# Mutating a nanobody against a Planococcus Rep protein

The target is the WH1 domain-containing initiator Rep protein from Planococcus. Its binding site is a patch of helices, strands and loops rich in acidic residues. All structures and binding changes here are computed by a model, not measured.

Target sequence: MGVFILEHQIINEGKYMMEIYQGNALTEMEKKIIFIVASLVNKTDQEDQTYELPIDELYRFLELEGLNSHLQFKEIIDELMSKVVEIPREDGGWLMTHWLASVKYIKDTEVIQFTFSSKLMPYFLQLKRYLFNCKS

Starting nanobody: EVQLVESGGGLVQTGDSLRLSCAASGSTDPILYMAWFRQAPGKQRELVARVALDLSTKYADFAKVRFTISRDTAKQTVYLQMSSLRPEDTAVYYCAVYISGRYYWGQGTQVTVSS

Structure prediction before any mutation:
């Protein structure tokens, strides 16, 4: 019984995250990055799951090319990681966190690693479900 | 669990050819990328070549002319045909496969090119 109440609360807060995601708080490039990383999520993943992508494939998808692509990407990530997400909770409180907990460039394997904020992982799955359900 | 079996390394002479292969097993998810990296003593690991599920390829500049990557999706096997080998190609060559947001790595195979 407690699990059903928590799941309902997470679903409602996930819908609120959807409104924040679709609004003007994020740039189009920031939305694209969150979408790409979210596409790697599996339903069996843990809250602290790390995701990685080859840096050249990520840059190609983001359309970052040329000599300044690393600097441009780092500036985009710096901006995105500075943005606070605030989610009002049904218990009368609030959660303030970030979309991403960490972004790491690993030069010797040429990948970018991403970790979502662990506090957002349940809501992020609801945001993902909401996006799929609302598109019809 | 993902397992990678590498083969084809060895000692060769300048100008020789070698073909590396790596068979992947144990994944129920699609392997999006299969790749070869290399690491010479005292140097950072570097991409040699990568091939995606759609068969598009990426080569390091040093490999573009002399090396060819290919994959057999039915066998889940990636190959690296190396031609016109030079002493500077001496390295441990690592197979890597990218599945569902992460790379899995082989233990590496030594390639040594003598003068």
């Amino acid at each position: 019984m407690g699990v059903f109440i928590l799941e309902h609360q997470i679903i409602n807060e996930g819908k609120y995250m959807m409104e924040i995601y679709q609004g003007n708080a994020l740039t189009e490039m920031e939305k694209k990055i969150i979408f790409i990383v979210a596409s790697l999520v599996n339903k069996t993943d843990q809250e602290d799951q790390t995701y990685e992508l080859p840096i050249d494939e990520l840059y190609r998808f983001l359309e970052l090319e040329g000599l300044n692509s690393h600097l441009q990407f780092k500036e985009i990530i710096d901006e995105l990681m500075s943005k606070v997400v605030e989610i009002p909770r049904e218990d009368g409180g609030w959660l303030m966190t970030h979309w991403l907990a960490s972004v790491k460039y690993i030069k010797d394997t040429e990948v970018i690693q991403f970790t979502f904020s662990s506090k957002l992982m349940p809501y992020f799955l609801q945001l993902k479900r909401y996006l799929f359900n609302c598109k019809s | 669990e993902v397992q990678l079996v590498e083969s084809g390394g060895g000692l060769v002479q300048t100008g020789d050819s070698l073909r590396l292969s790596c068979a992947a097993s144990g994944s129920t998810d699609p392997i999006l990328y299969m790749a070869w990296f290399r690491q010479a003593p005292g140097k950072q690991r570097e991409l040699v070549a990568r091939v995606a599920l759609d068969l598009s390829t990426k080569y390091a500049d040093f490999a573009k002319v002399r090396f060819t990557i290919s994959r057999d999706t039915a066998k889940q096997t990636v190959y690296l045909q190396m031609s016109s080998l030079r002493p500077e190609d001496t390295a441990v060559y690592y197979c890597a496969v990218y599945i569902s947001g992460r790379y899995y790595w082989g233990q590496g195979t030594q390639v040594t090119v003598s003068s």

Numbering is sequential along each chain, not by an antibody scheme. Each round mutates the template, the best binder so far, which initially is the starting nanobody.

## Round 1: R50L+Y98L+S100Y+Y103L

Binder R50 in CDR2 forms salt bridges with target D56 and E57. In CDR3, Y98 and Y103 hydrogen-bond to target E52 and pack on P54, while S100 grazes target L40. How does this variant stack up against the template on predicted binding?

Result: Behind it. No reliable pose emerges, perhaps because leucine side chains supply neither charge nor hydrogen bonds.

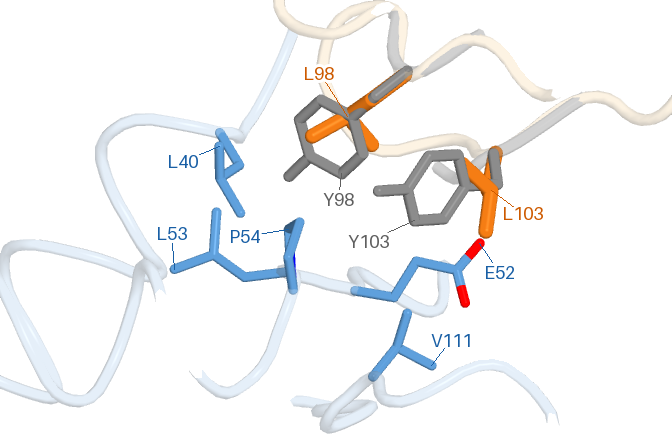
Y103L and Y98L are overlaid on the template's pose near target E52 and P54, with old side chains gray, new ones orange and target residues blue. Throughout, dashed lines are the polar contacts of just the one model drawn; some don't hold up in repeat predictions, and the text doesn't count them.

## Round 2: P30S+Y98L

Binder P30 in CDR1 has no steady contact. Y98 packs on target E52, L53 and P54 and hydrogen-bonds to the E52 backbone. Which way does modelled affinity shift?

Result: Sharply upward, and this becomes the template. L98 keeps only target P54. The binder's framework gains contacts: E46 packs on target D108, while L47 bonds backbone to backbone with D108 and packs on T109. Binder R102, Y103 and W105 lose some packing. The nanobody may be reseating itself, though neither mutation can be credited alone.

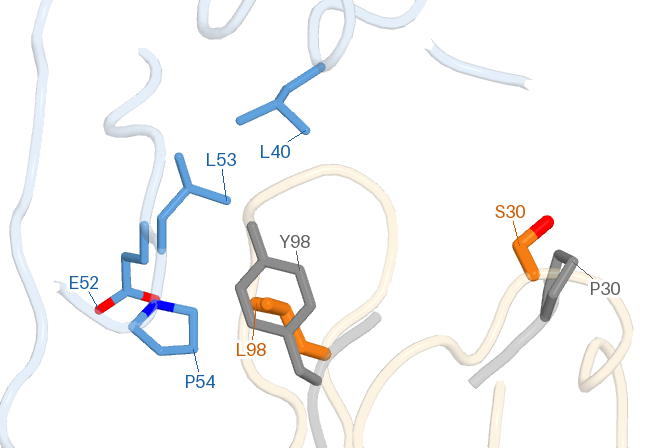
Y98L and P30S are shown with target E52, L53 and P54.

## Round 3: Y33D+R50L

Binder Y33 in CDR1 packs on target P54 and E57 and hydrogen-bonds to E57. R50 pairs with target D56 and E57. What do these mutations do to the complex's predicted strength?

Result: They weaken it greatly, leaving the pose uncertain. Removing a positive charge and adding a negative one probably suits this acidic patch poorly.

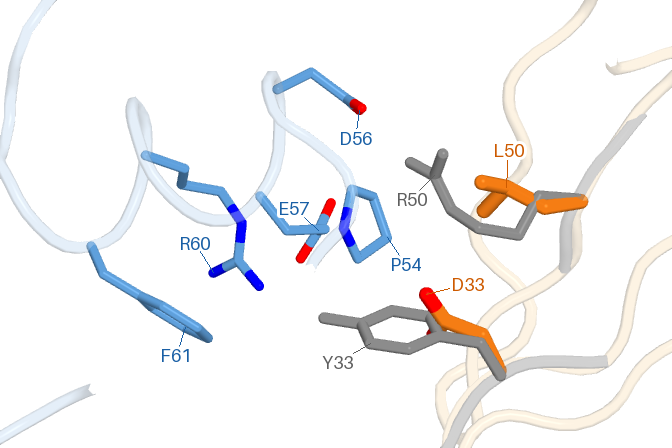
Y33D and R50L are overlaid on the template's pose near target D56 and E57.

## Round 4: L32Q+A52S

Neither binder L32 in CDR1 nor A52 in CDR2 steadily touches the target. Is predicted binding better, worse or the same?

Result: Better, and both mutations carry forward. The new polar residues make no steady contact either, so contacts do not explain the gain.

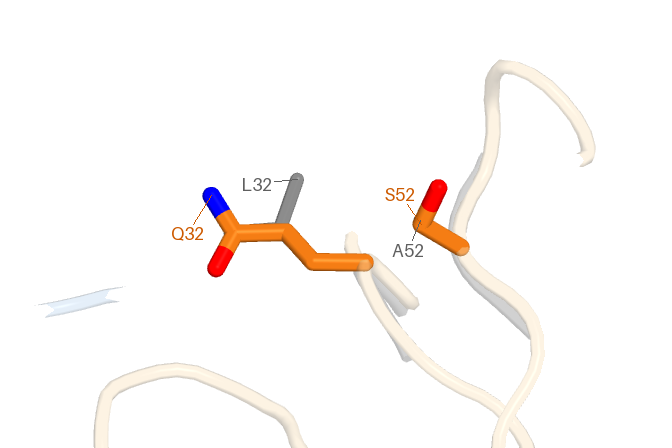
L32Q and A52S are shown, with no target residue close enough to draw.

## Round 5: Y33W+K58H+G101Q+Y103H

Binder Y33 hydrogen-bonds to target E57, and K58 in CDR2 pairs with target E110. G101 and Y103 bond through their backbones to target E52. With these mutations, would modelled binding get stronger?

Result: No, it would weaken greatly. The model cannot place the binder reliably. Lost charge at 58 and crowding at 101 are both plausible causes.

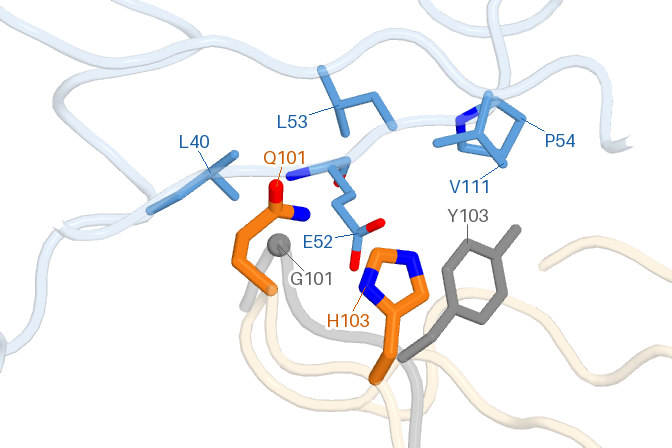
G101Q and Y103H are overlaid on the template's pose near target E52 and V111.

## Round 6: R50H+R102Y

Binder R50 pairs with target D56 and E57, and R102 in CDR3 hydrogen-bonds to target Q49. How does the variant compare with the template on predicted binding?

Result: Far behind it, with no dependable pose. Shorter and mostly neutral, histidine probably cannot replace arginine's salt bridges, though R102Y may contribute.

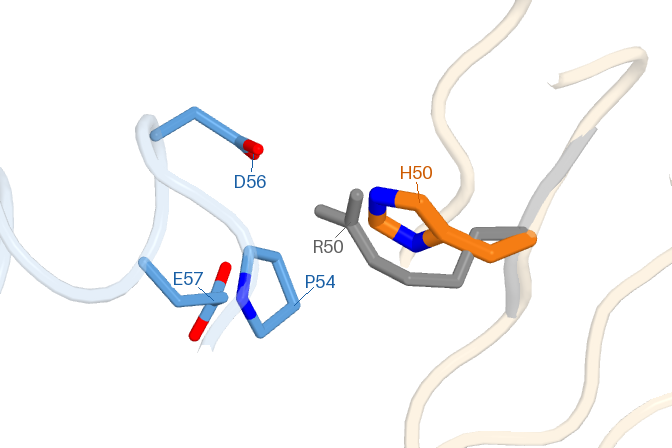
R50H is overlaid on the template's pose near target P54, D56 and E57.

## Round 7: L98T+G101E

Binder L98 packs on target P54, and G101 bonds backbone to backbone with target E52. In which direction does predicted affinity move?

Result: Steeply downward, and the docking is unresolved. Glutamate may crowd the backbone pairing while bringing negative charge to an acidic surface.

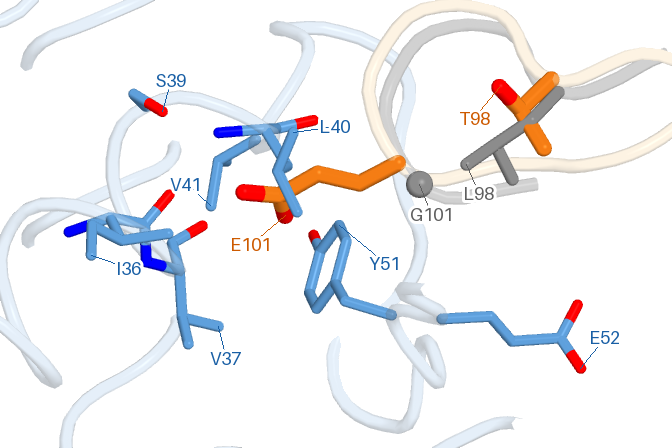
G101E and L98T are overlaid on the template's pose near target L40, Y51 and E52.

## Round 8: Q32L+K58Y+L98Y+S100N

Binder Q32 has no steady contact, K58 pairs with target E110, L98 packs on target P54, and S100 brushes target L40, N42 and Y51. What happens to the complex's computed strength?

Result: It falls greatly, and no pose is trustworthy. The variant undoes parts of two earlier gains and removes the charge facing target E110; any of these could matter.

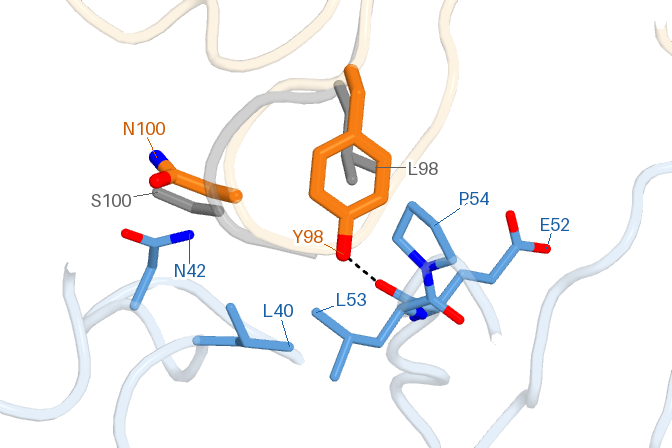
L98Y and S100N are shown with target L40, N42 and P54.

## Round 9: Y33F+G101K

Binder Y33 hydrogen-bonds to target E57, while G101 lies against the backbone of target E52. Is binding expected to be better, worse or the same?

Result: Much worse, with the placement in doubt. Phenylalanine lacks the hydrogen-bonding hydroxyl. Lysine suits an acidic surface in charge but may not fit where glycine sits.

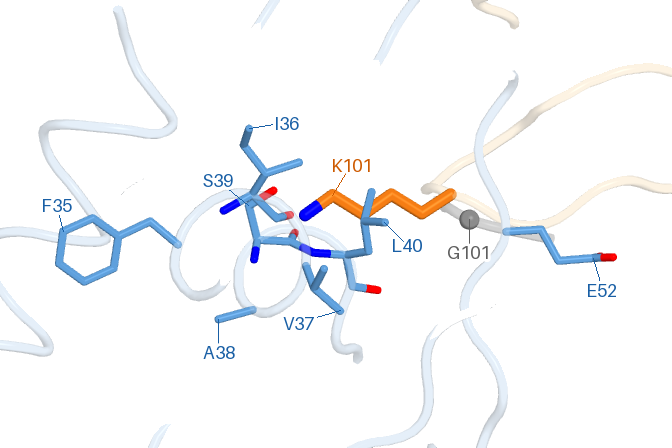
G101K is overlaid on the template's pose near target S39, L40 and E52.

## Round 10: L98F+R102F

Binder L98 rests on target P54, and R102 hydrogen-bonds to target Q49. Would two phenylalanines strengthen predicted binding?

Result: No, they would weaken it greatly. No convincing complex forms. A ring may be too bulky at 98 and cannot supply arginine's hydrogen bond at 102.

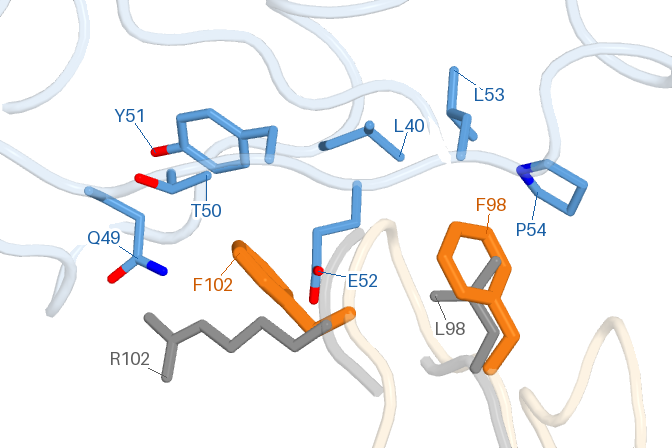
R102F and L98F are overlaid on the template's pose near target Q49 and P54.

## Round 11: R50Y+G101V

Binder R50 pairs with target D56 and E57, and G101 with the backbone of target E52. How does this variant stack up on modelled binding?

Result: Behind the template, in a different pose. Y50 packs on target P54 and T109 and hydrogen-bonds to the T109 backbone. V101 packs on target I36, L53, E57 and F61, with a backbone bond to E57. These contacts apparently do not repay the loss of the original arrangement.

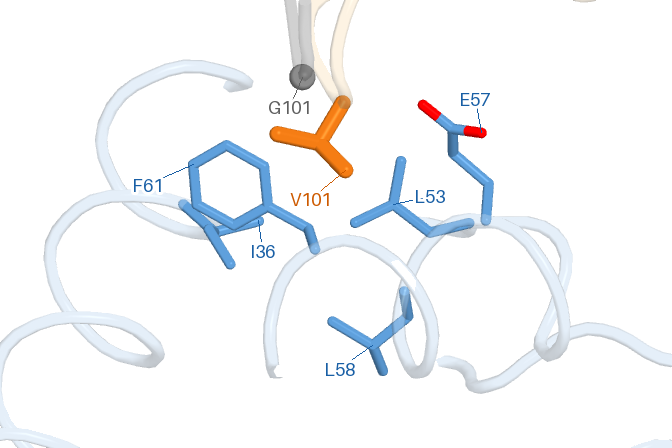
G101V is shown near target I36, L53 and F61, with the template overlaid on the variant's pose.

## Round 12: R50D+L98H+S100T+Y103W

Binder R50 pairs with target D56 and E57. L98 packs on target P54, S100 grazes target L40, and Y103 contacts target E52 and V111. Which way does expected affinity shift?

Result: Far downward, without a credible pose. Aspartate at 50 likely repels the acids that arginine attracts, although the CDR3 mutations may also hurt.

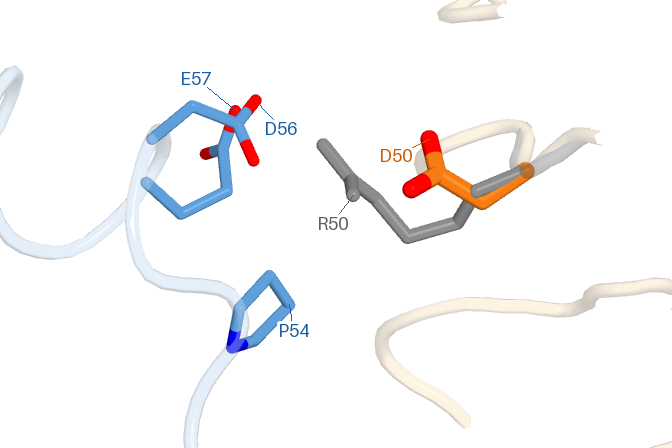
R50D is overlaid on the template's pose near target D56 and E57.

## Round 13: Y33I+R50K

Binder Y33 and R50 both contact target P54 and E57, and R50 also reaches D56. What does this pair do to the complex's predicted strength?

Result: It weakens it greatly, and the orientation is unclear. Lysine keeps the charge, so arginine's shape may matter, or isoleucine's inability to hydrogen-bond with target E57 may be responsible.

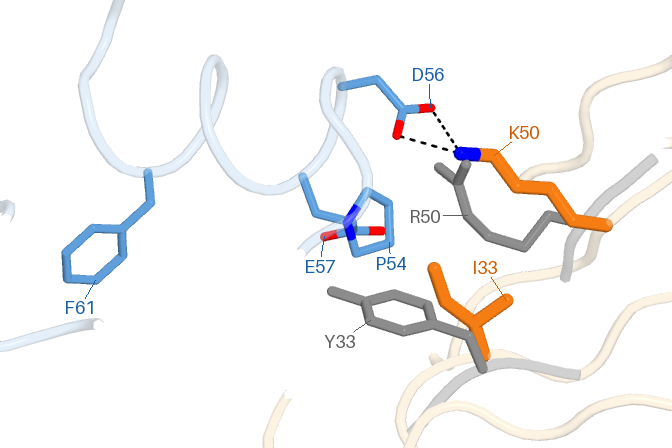
R50K and Y33I are shown with target P54, D56 and E57.

## Round 14: Y33N+S56Y+K58R+L98V

Binder Y33 hydrogen-bonds to target E57 and, like L98, packs on P54. S56 in CDR2 has no steady contact, and K58 pairs with target E110. Is modelled binding better, worse or the same?

Result: Better, and this becomes the template. N33 keeps the bond to target E57, Y56 packs on target R60, and R58 retains target E110 while adding packing on D56. V98 only skims target E52.

Elsewhere, binder D54 gains a salt bridge with target R60, and R50 loses its bridge to target E57. Binder Y103 regains packing on target P54 but loses its backbone bond to E52. The broader CDR2 contact may explain the gain, but no mutation is isolated.

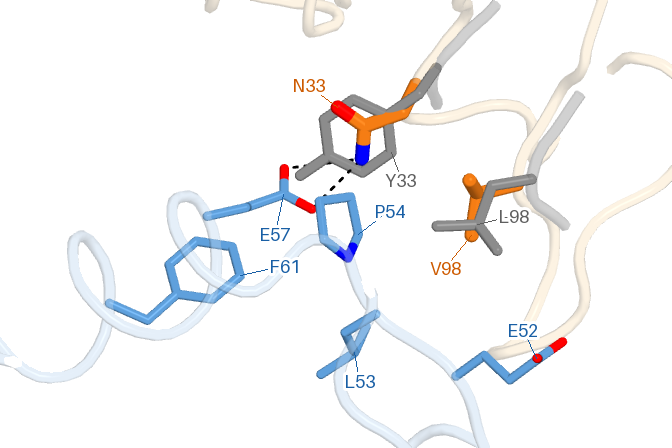
Y33N and L98V are shown with target E52, P54 and E57.

## Round 15: S52Q+D54Y+R58N+R102K

Binder S52 brushes target E57 and R60. Binder D54, R58 and R102 form salt bridges with target R60, E110 and D45, respectively. With these mutations, would predicted binding get stronger?

Result: No, it would weaken greatly, with no settled pose. Neutral residues at 54 and 58 probably cost valuable charge pairing.

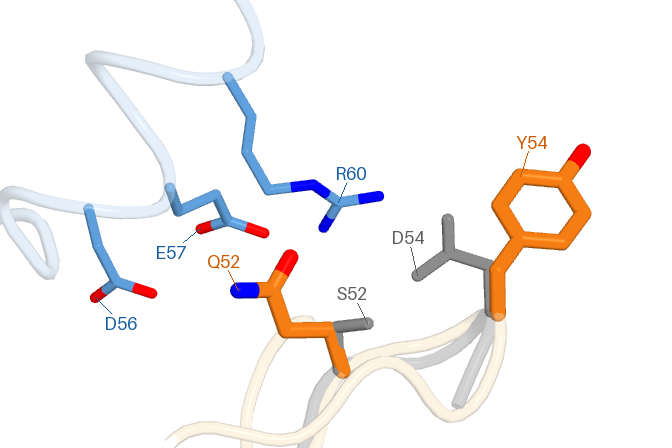
D54Y and S52Q are overlaid on the template's pose near target E57 and R60.

## Round 16: S100I+G101I

Binder S100 lightly touches target L40 and Y51, and G101 bonds to the backbone of target E52. How does the variant compare on computed binding?

Result: Far behind the template, and its position is uncertain. Branched side chains may keep CDR3 from lying against the target strand.

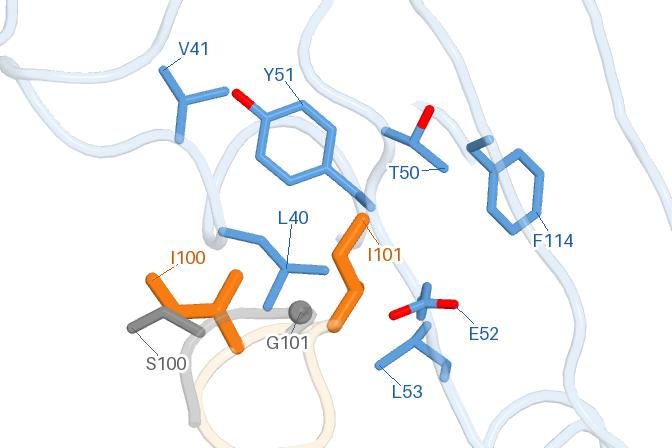
G101I and S100I are overlaid on the template's pose near target L40, Y51 and E52.

## Round 17: R50Y+S52L

Binder R50 packs on target P54 and pairs with D56, while S52 grazes target E57 and R60. In which direction does predicted affinity move?

Result: Sharply downward, with no reliable docking. Tyrosine cannot form the salt bridge, and leucine may sit poorly beside charged residues.

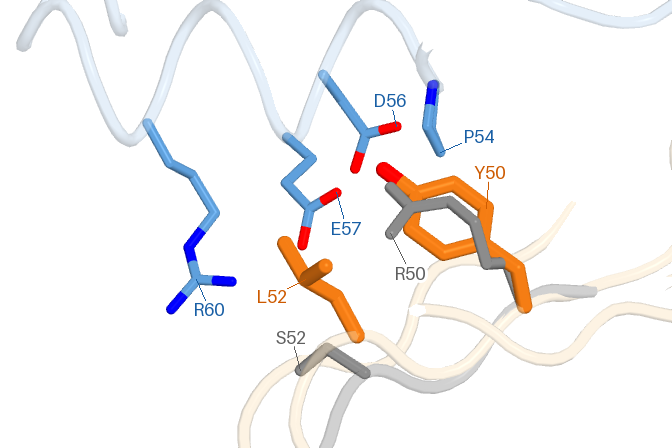
R50Y and S52L are overlaid on the template's pose near target D56, E57 and R60.

## What this target wants

The best design comes from round 14 and carries P30S+L32Q+Y33N+A52S+S56Y+K58R+Y98V. It is predicted to bind far better than the start, with a confidently modelled interface.

Final nanobody: EVQLVESGGGLVQTGDSLRLSCAASGSTDSIQNMAWFRQAPGKQRELVARVSLDLYTRYADFAKVRFTISRDTAKQTVYLQMSSLRPEDTAVYYCAVVISGRYYWGQGTQVTVSS

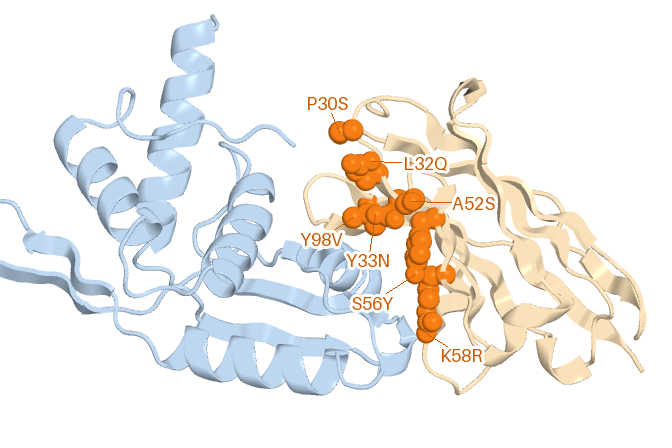
The final complex shows the target in pale blue, the binder in pale orange and side chains that differ from the start as orange spheres.

The predictions favor matched charges: binder R50, R58 and R102 facing target D56, E110 and D45, and binder D54 facing target R60, with binder Y56 packed alongside. They favor a hydrogen-bonding side chain at binder position 33 for target E57, a modest aliphatic one at 98, and glycine at 101 for backbone pairing with target E52. Binder Y103 covers target P54 and V111, while framework F37, E46 and L47 hold the target's D108 to E110 stretch.

Every variant replacing R50, G101, R102 or Y103 fares worse in the model, so the predictions argue against changing them, and against acidic residues facing target D56 and E57. Because mutations always arrive together, these single-position preferences remain inferences.